The target is ferrous iron transport protein A from Clostridia, a small protein associated with bacterial iron uptake.

Target sequence: MVYPLNELNPGETAEVVWIISDPYMSDRLDSLGFSFKEHITCILGGSRDSMSAYLIRGTLIALRTENAKEVLVRSLGCV

Starting minibinder, 73 residues: SNHKGGIFRMTPKFPKKFKNDPDVQKYRRLAKKRKKAKKKGDKKKAKKLLIKLAKTLLKIGDKYSEILDEVQQ

The predicted pose of the binder on its target:
């Protein structure tokens, strides 16, 4: 099942399926490792209006909910 | 323009004007400790440090992400 990245719970891992952001944001996300089939682990969730922390390709990256919603993922299980 | 503050990561070229921020100093110290723990194979310590790093990153990002995003471009 495909869902927005902001719904990935702490400790869970998913793979990137698609990014629906505008071209500028998509290019930024891709350069950071958010590209098709890459694995993302949620490390820490924030509140609705704050950033959450994700681990991708060994790098810790913070995303606001509005940007995380634009990254579509598929669950792979817990870490 | 509004999207420029939505992504944050700590980089080696982090602006010097923020080097004395206690959270930035904490993040860098924790990152060094985690690297050492991973090198020693201490997975439990590395995982605990990753969570502490994430908490610290979110504090820095919530505070500075829009300004830092401009500088990091």
């Amino acid at each position: 099942m495909v869902y927005p990245l902001n719904e990935l719970n702490p400790g869970e891992t998913a793979e990137v399926v698609w990014i629906i952001s505008d071209p500028y944001m998509s290019d930024r996300l891709d350069s950071l490792g958010f590209s098709f089939k890459e694995h993302i682990t949620c490390i820490l969730g924030g509140s609705r209006d704050s950033m959450s922390a994700y681990l991708i390709r060994g790098t810790l990256i913070a995303l606001r909910t509005e940007n995380a919603k634009e990254v579509l993922v598929r669950s792979l299980g817990c870490v | 323009s509004n999207h420029k503050g939505g992504i944050f990561r700590m980089t080696p070229k982090f602006p010097k004007k923020f080097k004395n921020d206690p959270d930035v100093q904490k993040y860098r110290r924790l990152a060094k400790k985690r690297k050492k723990a991973k090198k020693k194979g201490d997975k439990k310590k590395a995982k605990k440090l990753l969570i502490k790093l994430a908490k610290t990153l979110l504090k820095i990002g919530d505070k500075y992400s829009e300004i830092l995003d401009e500088v990091q471009q």

The site combines a largely hydrophobic strand surface, including I43, L44, M51, L55 and the stretch from L60 to R64, with a helix bearing Y24, M25, R28 and L32. In the binder's N-terminal loop, G6 and F8 form backbone hydrogen bonds with target R64 and A62, while I7 lies against the target helix. Binder helix 3 covers the strands with L50, A54, L57 and L58.

All structures and binding effects described here are computed, and however plausible, none has been measured. Each trial edits the baseline, the best design so far, and is compared with it.

## Trial 1: G6D and T11D

The loop edits G6D and T11D are predicted to impair binding. D6 loses glycine's backbone hydrogen bond with target R64, and the salt bridge from binder D69 to target R28 disappears. Position 11 has no lasting contact in either form, suggesting that the cost comes from adding a charged side chain where the backbones meet.

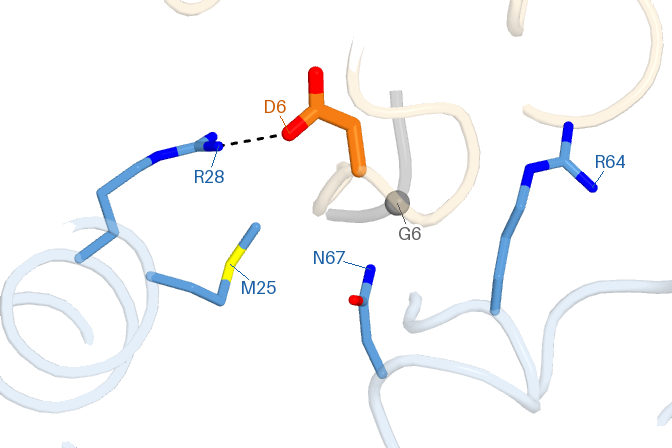
G6D near target M25, R28, R64 and N67, with the old side chain gray, the new one orange and target residues blue. Dashes in these pictures mark polar contacts in a single prediction; the discussion ignores those that don't recur across predictions.

## Trial 2: Y27V and L58N

Combining Y27V in helix 2 with L58N in helix 3 is computed to be highly unfavorable. Y27 only grazes target L60, whereas L58 rests on target L44, M51, S52 and A53. The variant cannot be placed reliably, but a polar amide may suit that mostly nonpolar patch poorly.

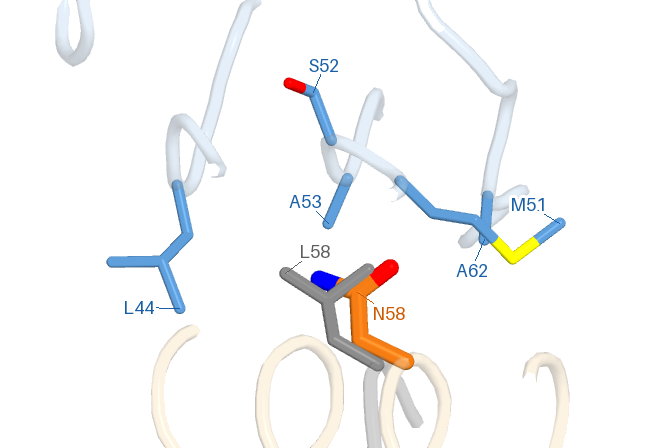
L58N among target L44, M51 and A53, with the variant superimposed on the baseline pose.

## Trial 3: G6D and K55V

G6D, paired with K55V in helix 3, underperforms in silico. Valine preserves lysine's contact with target L44. D6 again loses the backbone bond to target R64, while binder H3 and I7 give up contacts on the target helix, so the loop edit is the likelier cause.

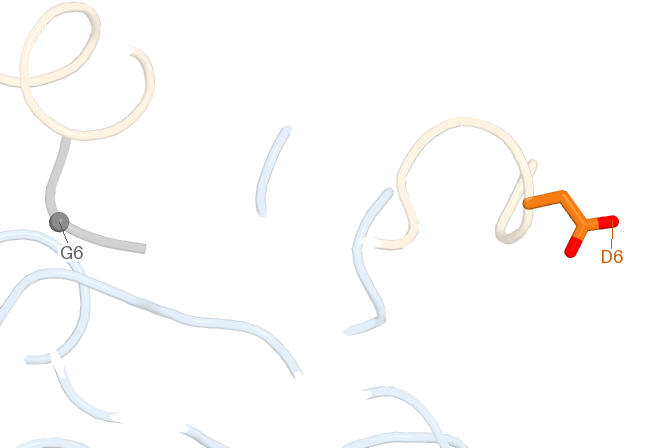
G6D with the old binder overlaid on the new pose and no target residue close enough to draw.

## Trial 4: L50F and L58V

The helix 3 edits L50F and L58V are predicted to weaken binding greatly. In the baseline, L50 fits against target I43, L55 and L60, and L58 covers the patch around target M51. Both replacements remain hydrophobic, which suggests a problem of shape, but no dependable pose shows which is responsible.

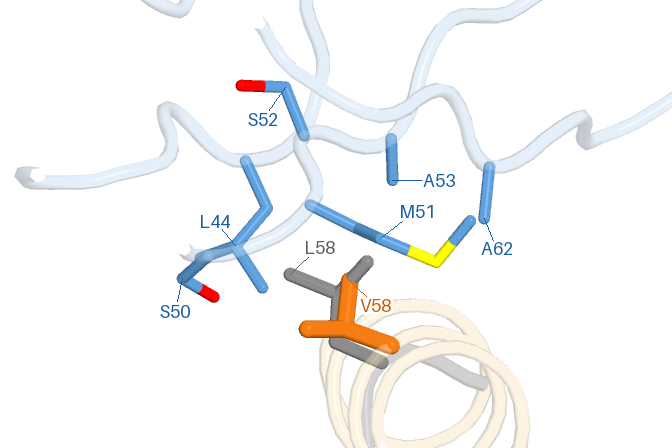
L58V beside target L44, M51, S52 and A53.

## Trial 5: H3N and R9K

With H3N and R9K in its loop, the variant is expected to be a weaker binder. H3 originally contacts target Y24 and M25, and R9 contacts target L32. The smaller replacements may offer less packing surface, although the new pose is too uncertain to confirm this.

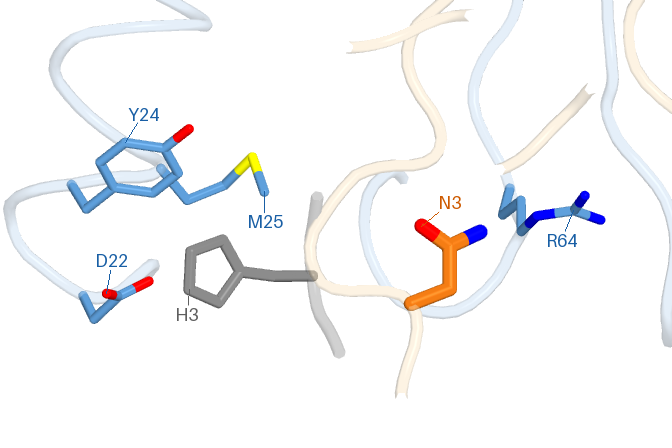
H3N near target Y24 and M25, with the variant placed on the baseline pose.

## Trial 6: L50M and D62E

L50M and D62E, both in helix 3, leave predicted binding about the same and are not kept. Flexible methionine retains leucine's contacts with target I43, L55 and L60. Where D62 only brushes the target, the longer glutamate hydrogen-bonds to the target M51 backbone and forms a salt bridge with R64. The contacts do not explain the lack of gain.

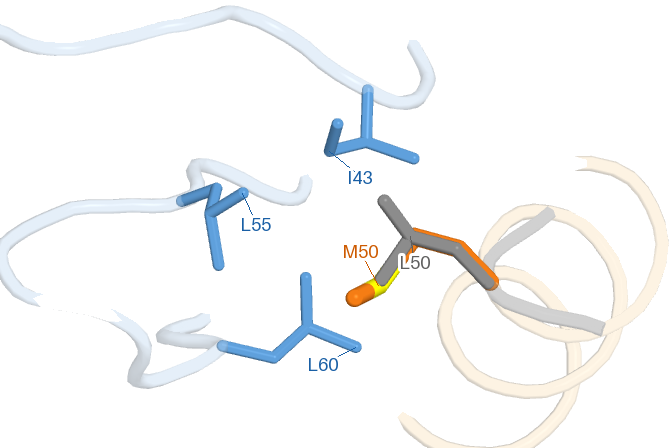
L50M against target I43, L55 and L60.

## Trial 7: G6D and G61A

G6D with G61A in helix 3 underperforms by a wide margin in silico. Both glycines lie near target R64, with G6 bonded to its backbone and G61 just touching it. No reliable pose emerges, possibly because the added side chains crowd this close approach.

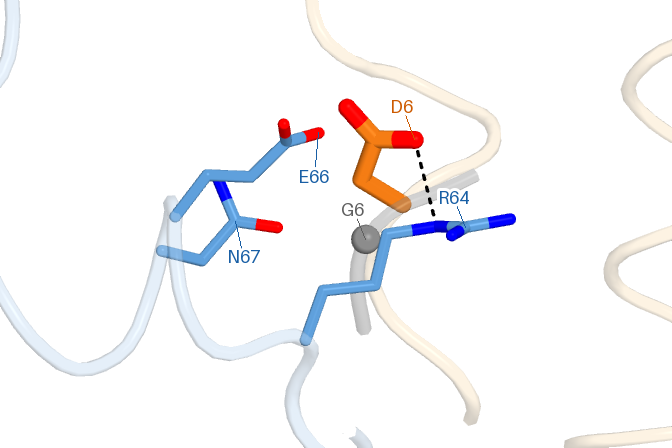
G6D alongside target R64, E66 and N67.

## Trial 8: F8V and L58N

The loop edit F8V, together with L58N, is predicted to impair binding severely. F8 pairs with the backbone of target A62, and both F8 and L58 lean on target M51. Removing hydrophobic bulk there could explain why the variant finds no convincing placement. The starting design remains the baseline.

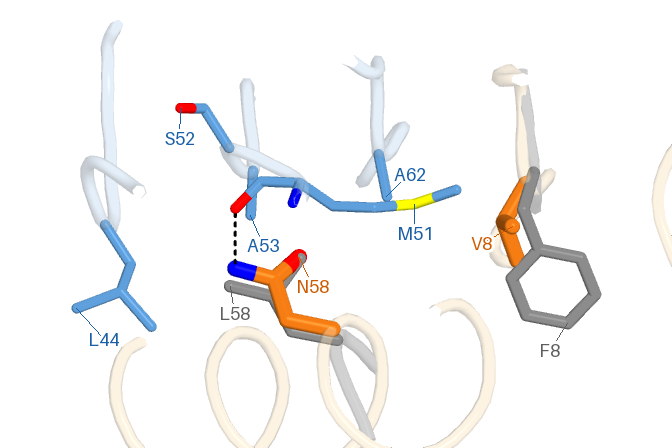
L58N and F8V around target L44, M51 and A62.

## Trial 9: G5A and R9V

The loop edits G5A and R9V are predicted to improve binding, and both enter the baseline. V9 keeps arginine's contact with target L32 and adds L63, hydrophobic partners that suit valine. A5 loses glycine's hydrogen bond to target R64.

The pose shifts: binder F8 replaces G6 as the backbone partner of target R64, and binder M10 pairs with target A62. Either edit could drive the gain.

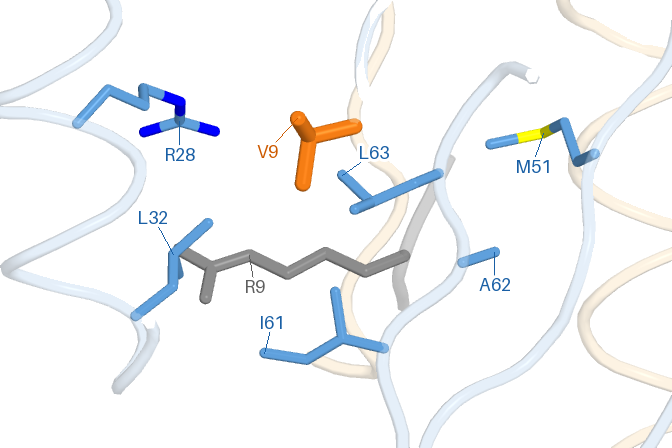
R9V near target L32 and L63, with the old binder overlaid on the new pose.

## Trial 10: R34Y and L57H

R34Y in helix 2 and L57H in helix 3 are computed to be unfavorable together. Position 34 goes from no stable contact to skimming target L55. L57 spans target L60, I61 and A62, but histidine retains only L60, and the loop returns to its earlier backbone pairing. The more polar ring probably fits this strand less well.

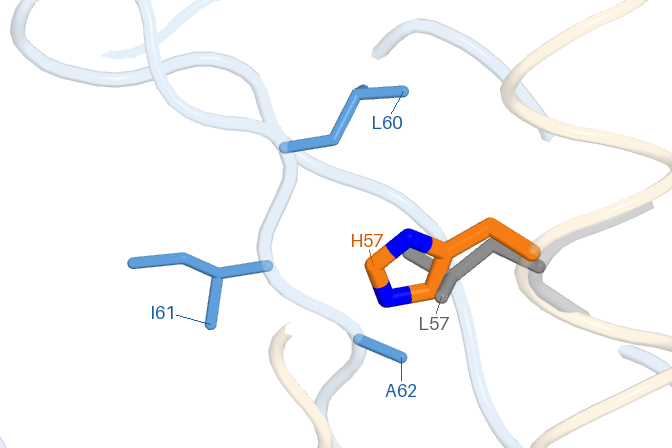
L57H facing target L60, I61 and A62.

## Trial 11: L50Y and D62H

Introducing L50Y and D62H into helix 3 is expected to give a much weaker binder. L50 sits on target I43, L55 and L60, whereas D62 scarcely reaches target S50 and M51. The new pose is unreliable, but the parallel with trial 4 suggests that aromatic rings are too bulky at position 50.

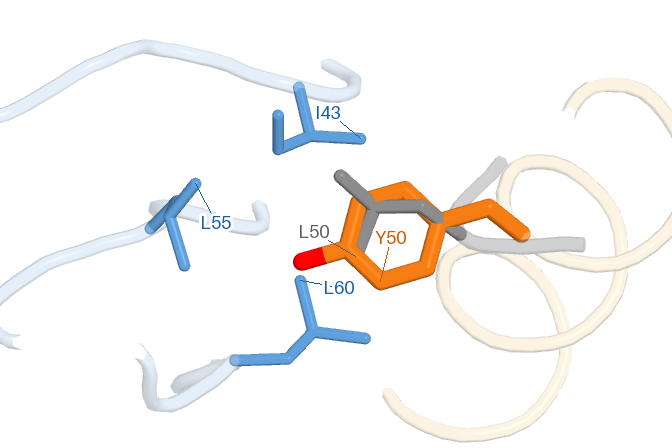
L50Y beside target I43, L55 and L60.

## Trial 12: Y27M and L57M

Y27M and L57M are predicted to weaken binding. Position 27 loses its faint contact with target L60. M57, like histidine, keeps target L60 but loses I61 and A62, and binder F8 loses its backbone bond with target R64. Position 57 therefore seems to need leucine's branched shape as well as its hydrophobicity.

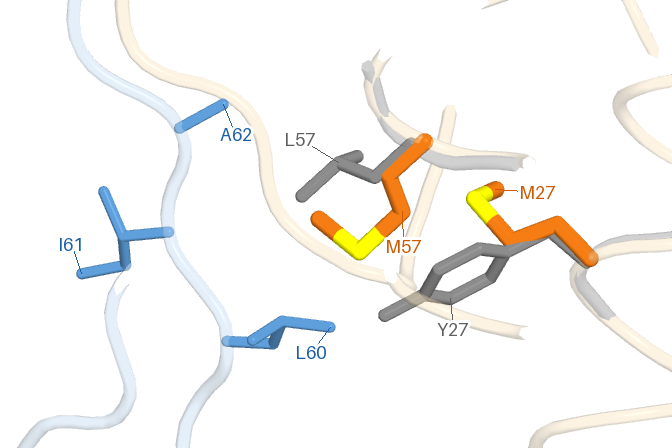
L57M and Y27M near target L60, I61 and A62.

## Trial 13: V9K and S65P

The variant carrying V9K and S65P, both in loops, underperforms in silico. Lysine leaves valine's partners, target L32 and L63, for T59, and the shifted loop loses the backbone pairing gained in trial 9. Position 65 only grazes target R64 either way. A charged side chain may be less suited to the nonpolar patch, though proline could also constrain the binder.

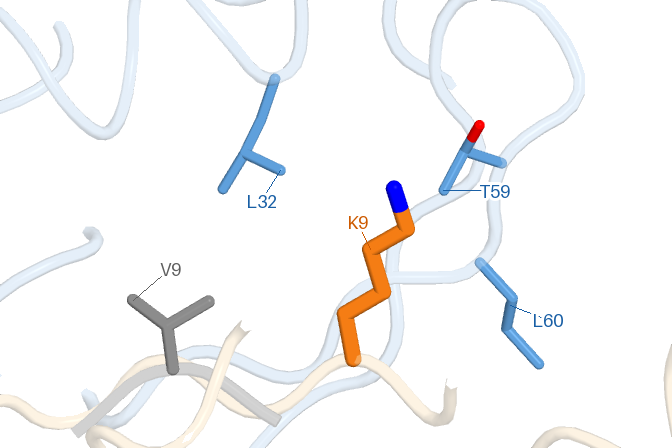
V9K with target L32, T59 and L60, the old binder superimposed on the new pose.

## Trial 14: I7L and L50D

I7L in the loop and L50D in helix 3 are predicted to impair binding. I7 has no persistent contact in this baseline, while leucine reaches target R28. D50 largely withdraws from target I43, L55 and L60, and binder F8 loses its bond with target R64. Placing a carboxylate by that hydrophobic cluster is the probable cost.

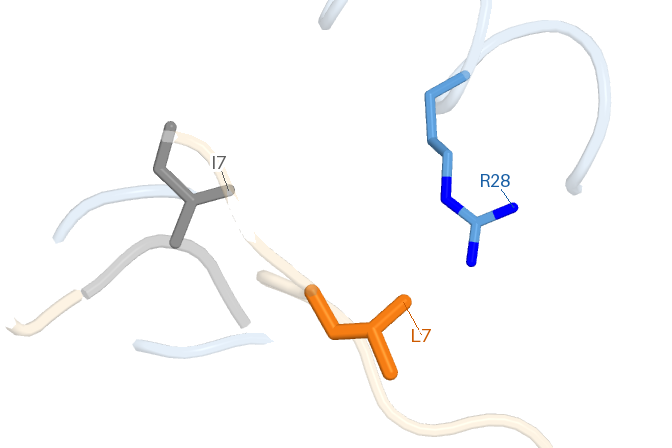
I7L next to target R28, with the old binder placed on the new pose.

## Trial 15: P15A and L58V

P15A in helix 1 and L58V in helix 3 are predicted to strengthen binding greatly, and both are carried forward. Position 15 makes no lasting contact before or after. The smaller V58 keeps target L44 and M51 but releases S52, A53 and A62.

As the pose shifts, binder G6 pairs again with target R64 and I7 regains target R28 and L29, while the pairing from trial 9 is lost. Valine may let the helix settle differently, or alanine may help the fold. Either way, L50F now looks the likelier source of the loss in trial 4.

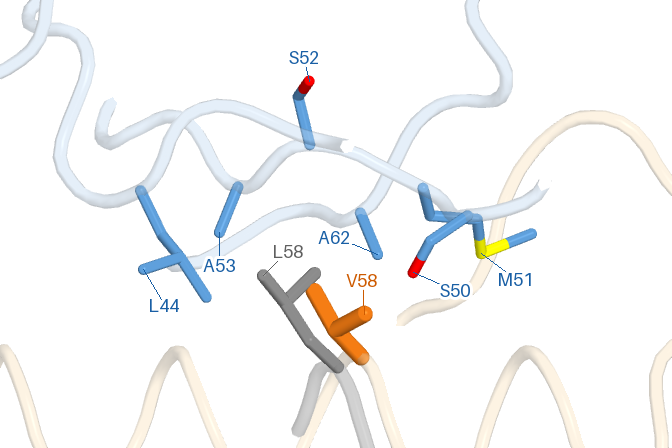
L58V among target L44, M51, A53 and A62.

## Trial 16: V58A and D62Q

V58A and D62Q are computed to be roughly neutral, leaving the baseline unchanged. Alanine retains target M51 but loses L44. Uncharged glutamine gives up the hydrogen bonds that D62 now makes to target S50 and the M51 backbone, and binder F8 leaves target M51. These contacts appear dispensable, unless the edits offset each other.

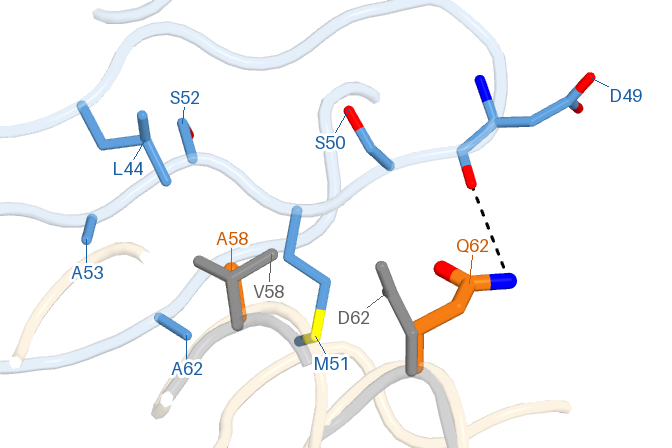
V58A and D62Q near target L44, D49, S50 and M51.

## Trial 17: I7Y and D62E

The design with I7Y and D62E outperforms the baseline in silico and replaces it. Tyrosine keeps target M25, R28 and L32, loses L29 and L63, and adds a hydrogen bond to R28. E62 exchanges target S50 for a salt bridge with R64 while holding the M51 backbone. Target R28 also gains a backbone hydrogen bond from binder Q72 and loses its salt bridge with binder D69.

D62E brings no net gain in trial 6, which hints at tyrosine, but the baseline and partner edit differ there.

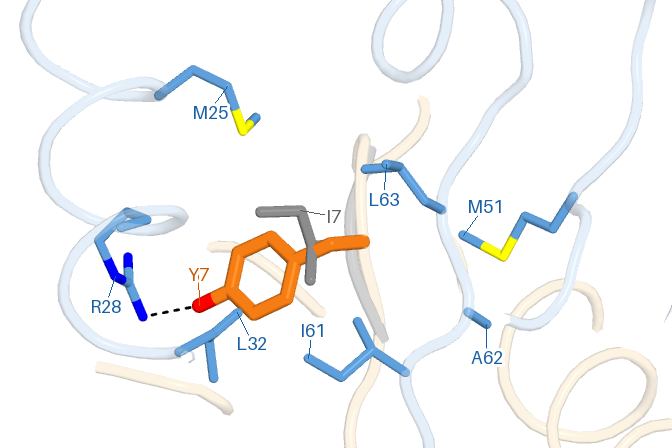
I7Y against target M25, R28 and L32.

## Final design

The best design comes from trial 17 and carries G5A, I7Y, R9V, P15A, L58V and D62E. Its interface is confidently modelled, and it is expected to be a much stronger binder than the start.

Final sequence: SNHKAGYFVMTPKFAKKFKNDPDVQKYRRLAKKRKKAKKKGDKKKAKKLLIKLAKTLVKIGEKYSEILDEVQQ

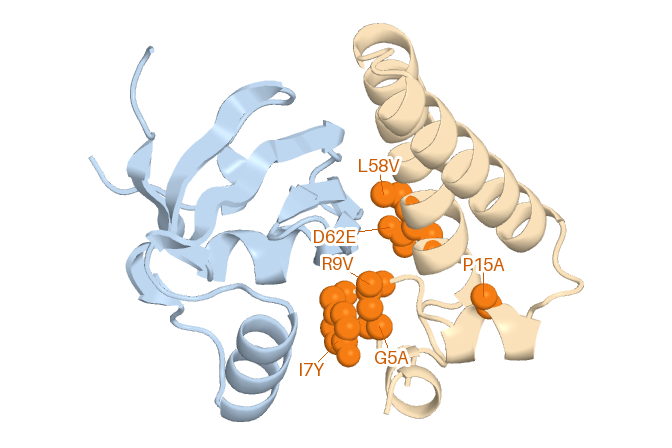
The whole final complex, with the target pale blue, the binder pale orange and side chains that differ from the start as orange spheres.

Because the edits come in pairs, preferences at single positions are inferences. The predictions favor a binder loop that pairs its backbone with target A62 and R64, using F8 and a glycine at position 6. At position 7 they favor tyrosine, which combines packing on the target helix with a hydrogen bond to R28. Valine fares better than lysine at position 9, although it is not among the final contacts.

In binder helix 3, they favor aliphatic side chains: leucine or methionine at 50 against target I43 and L60, the small A54 (never varied) beside it, and leucine at 57 across target L60 to A62. A compact valine or alanine suffices at 58 against target M51, and glutamate at 62 can reach target R64. The predictions disfavor aspartate at 6, aromatic or acidic residues at 50, histidine or methionine at 57, and asparagine at 58.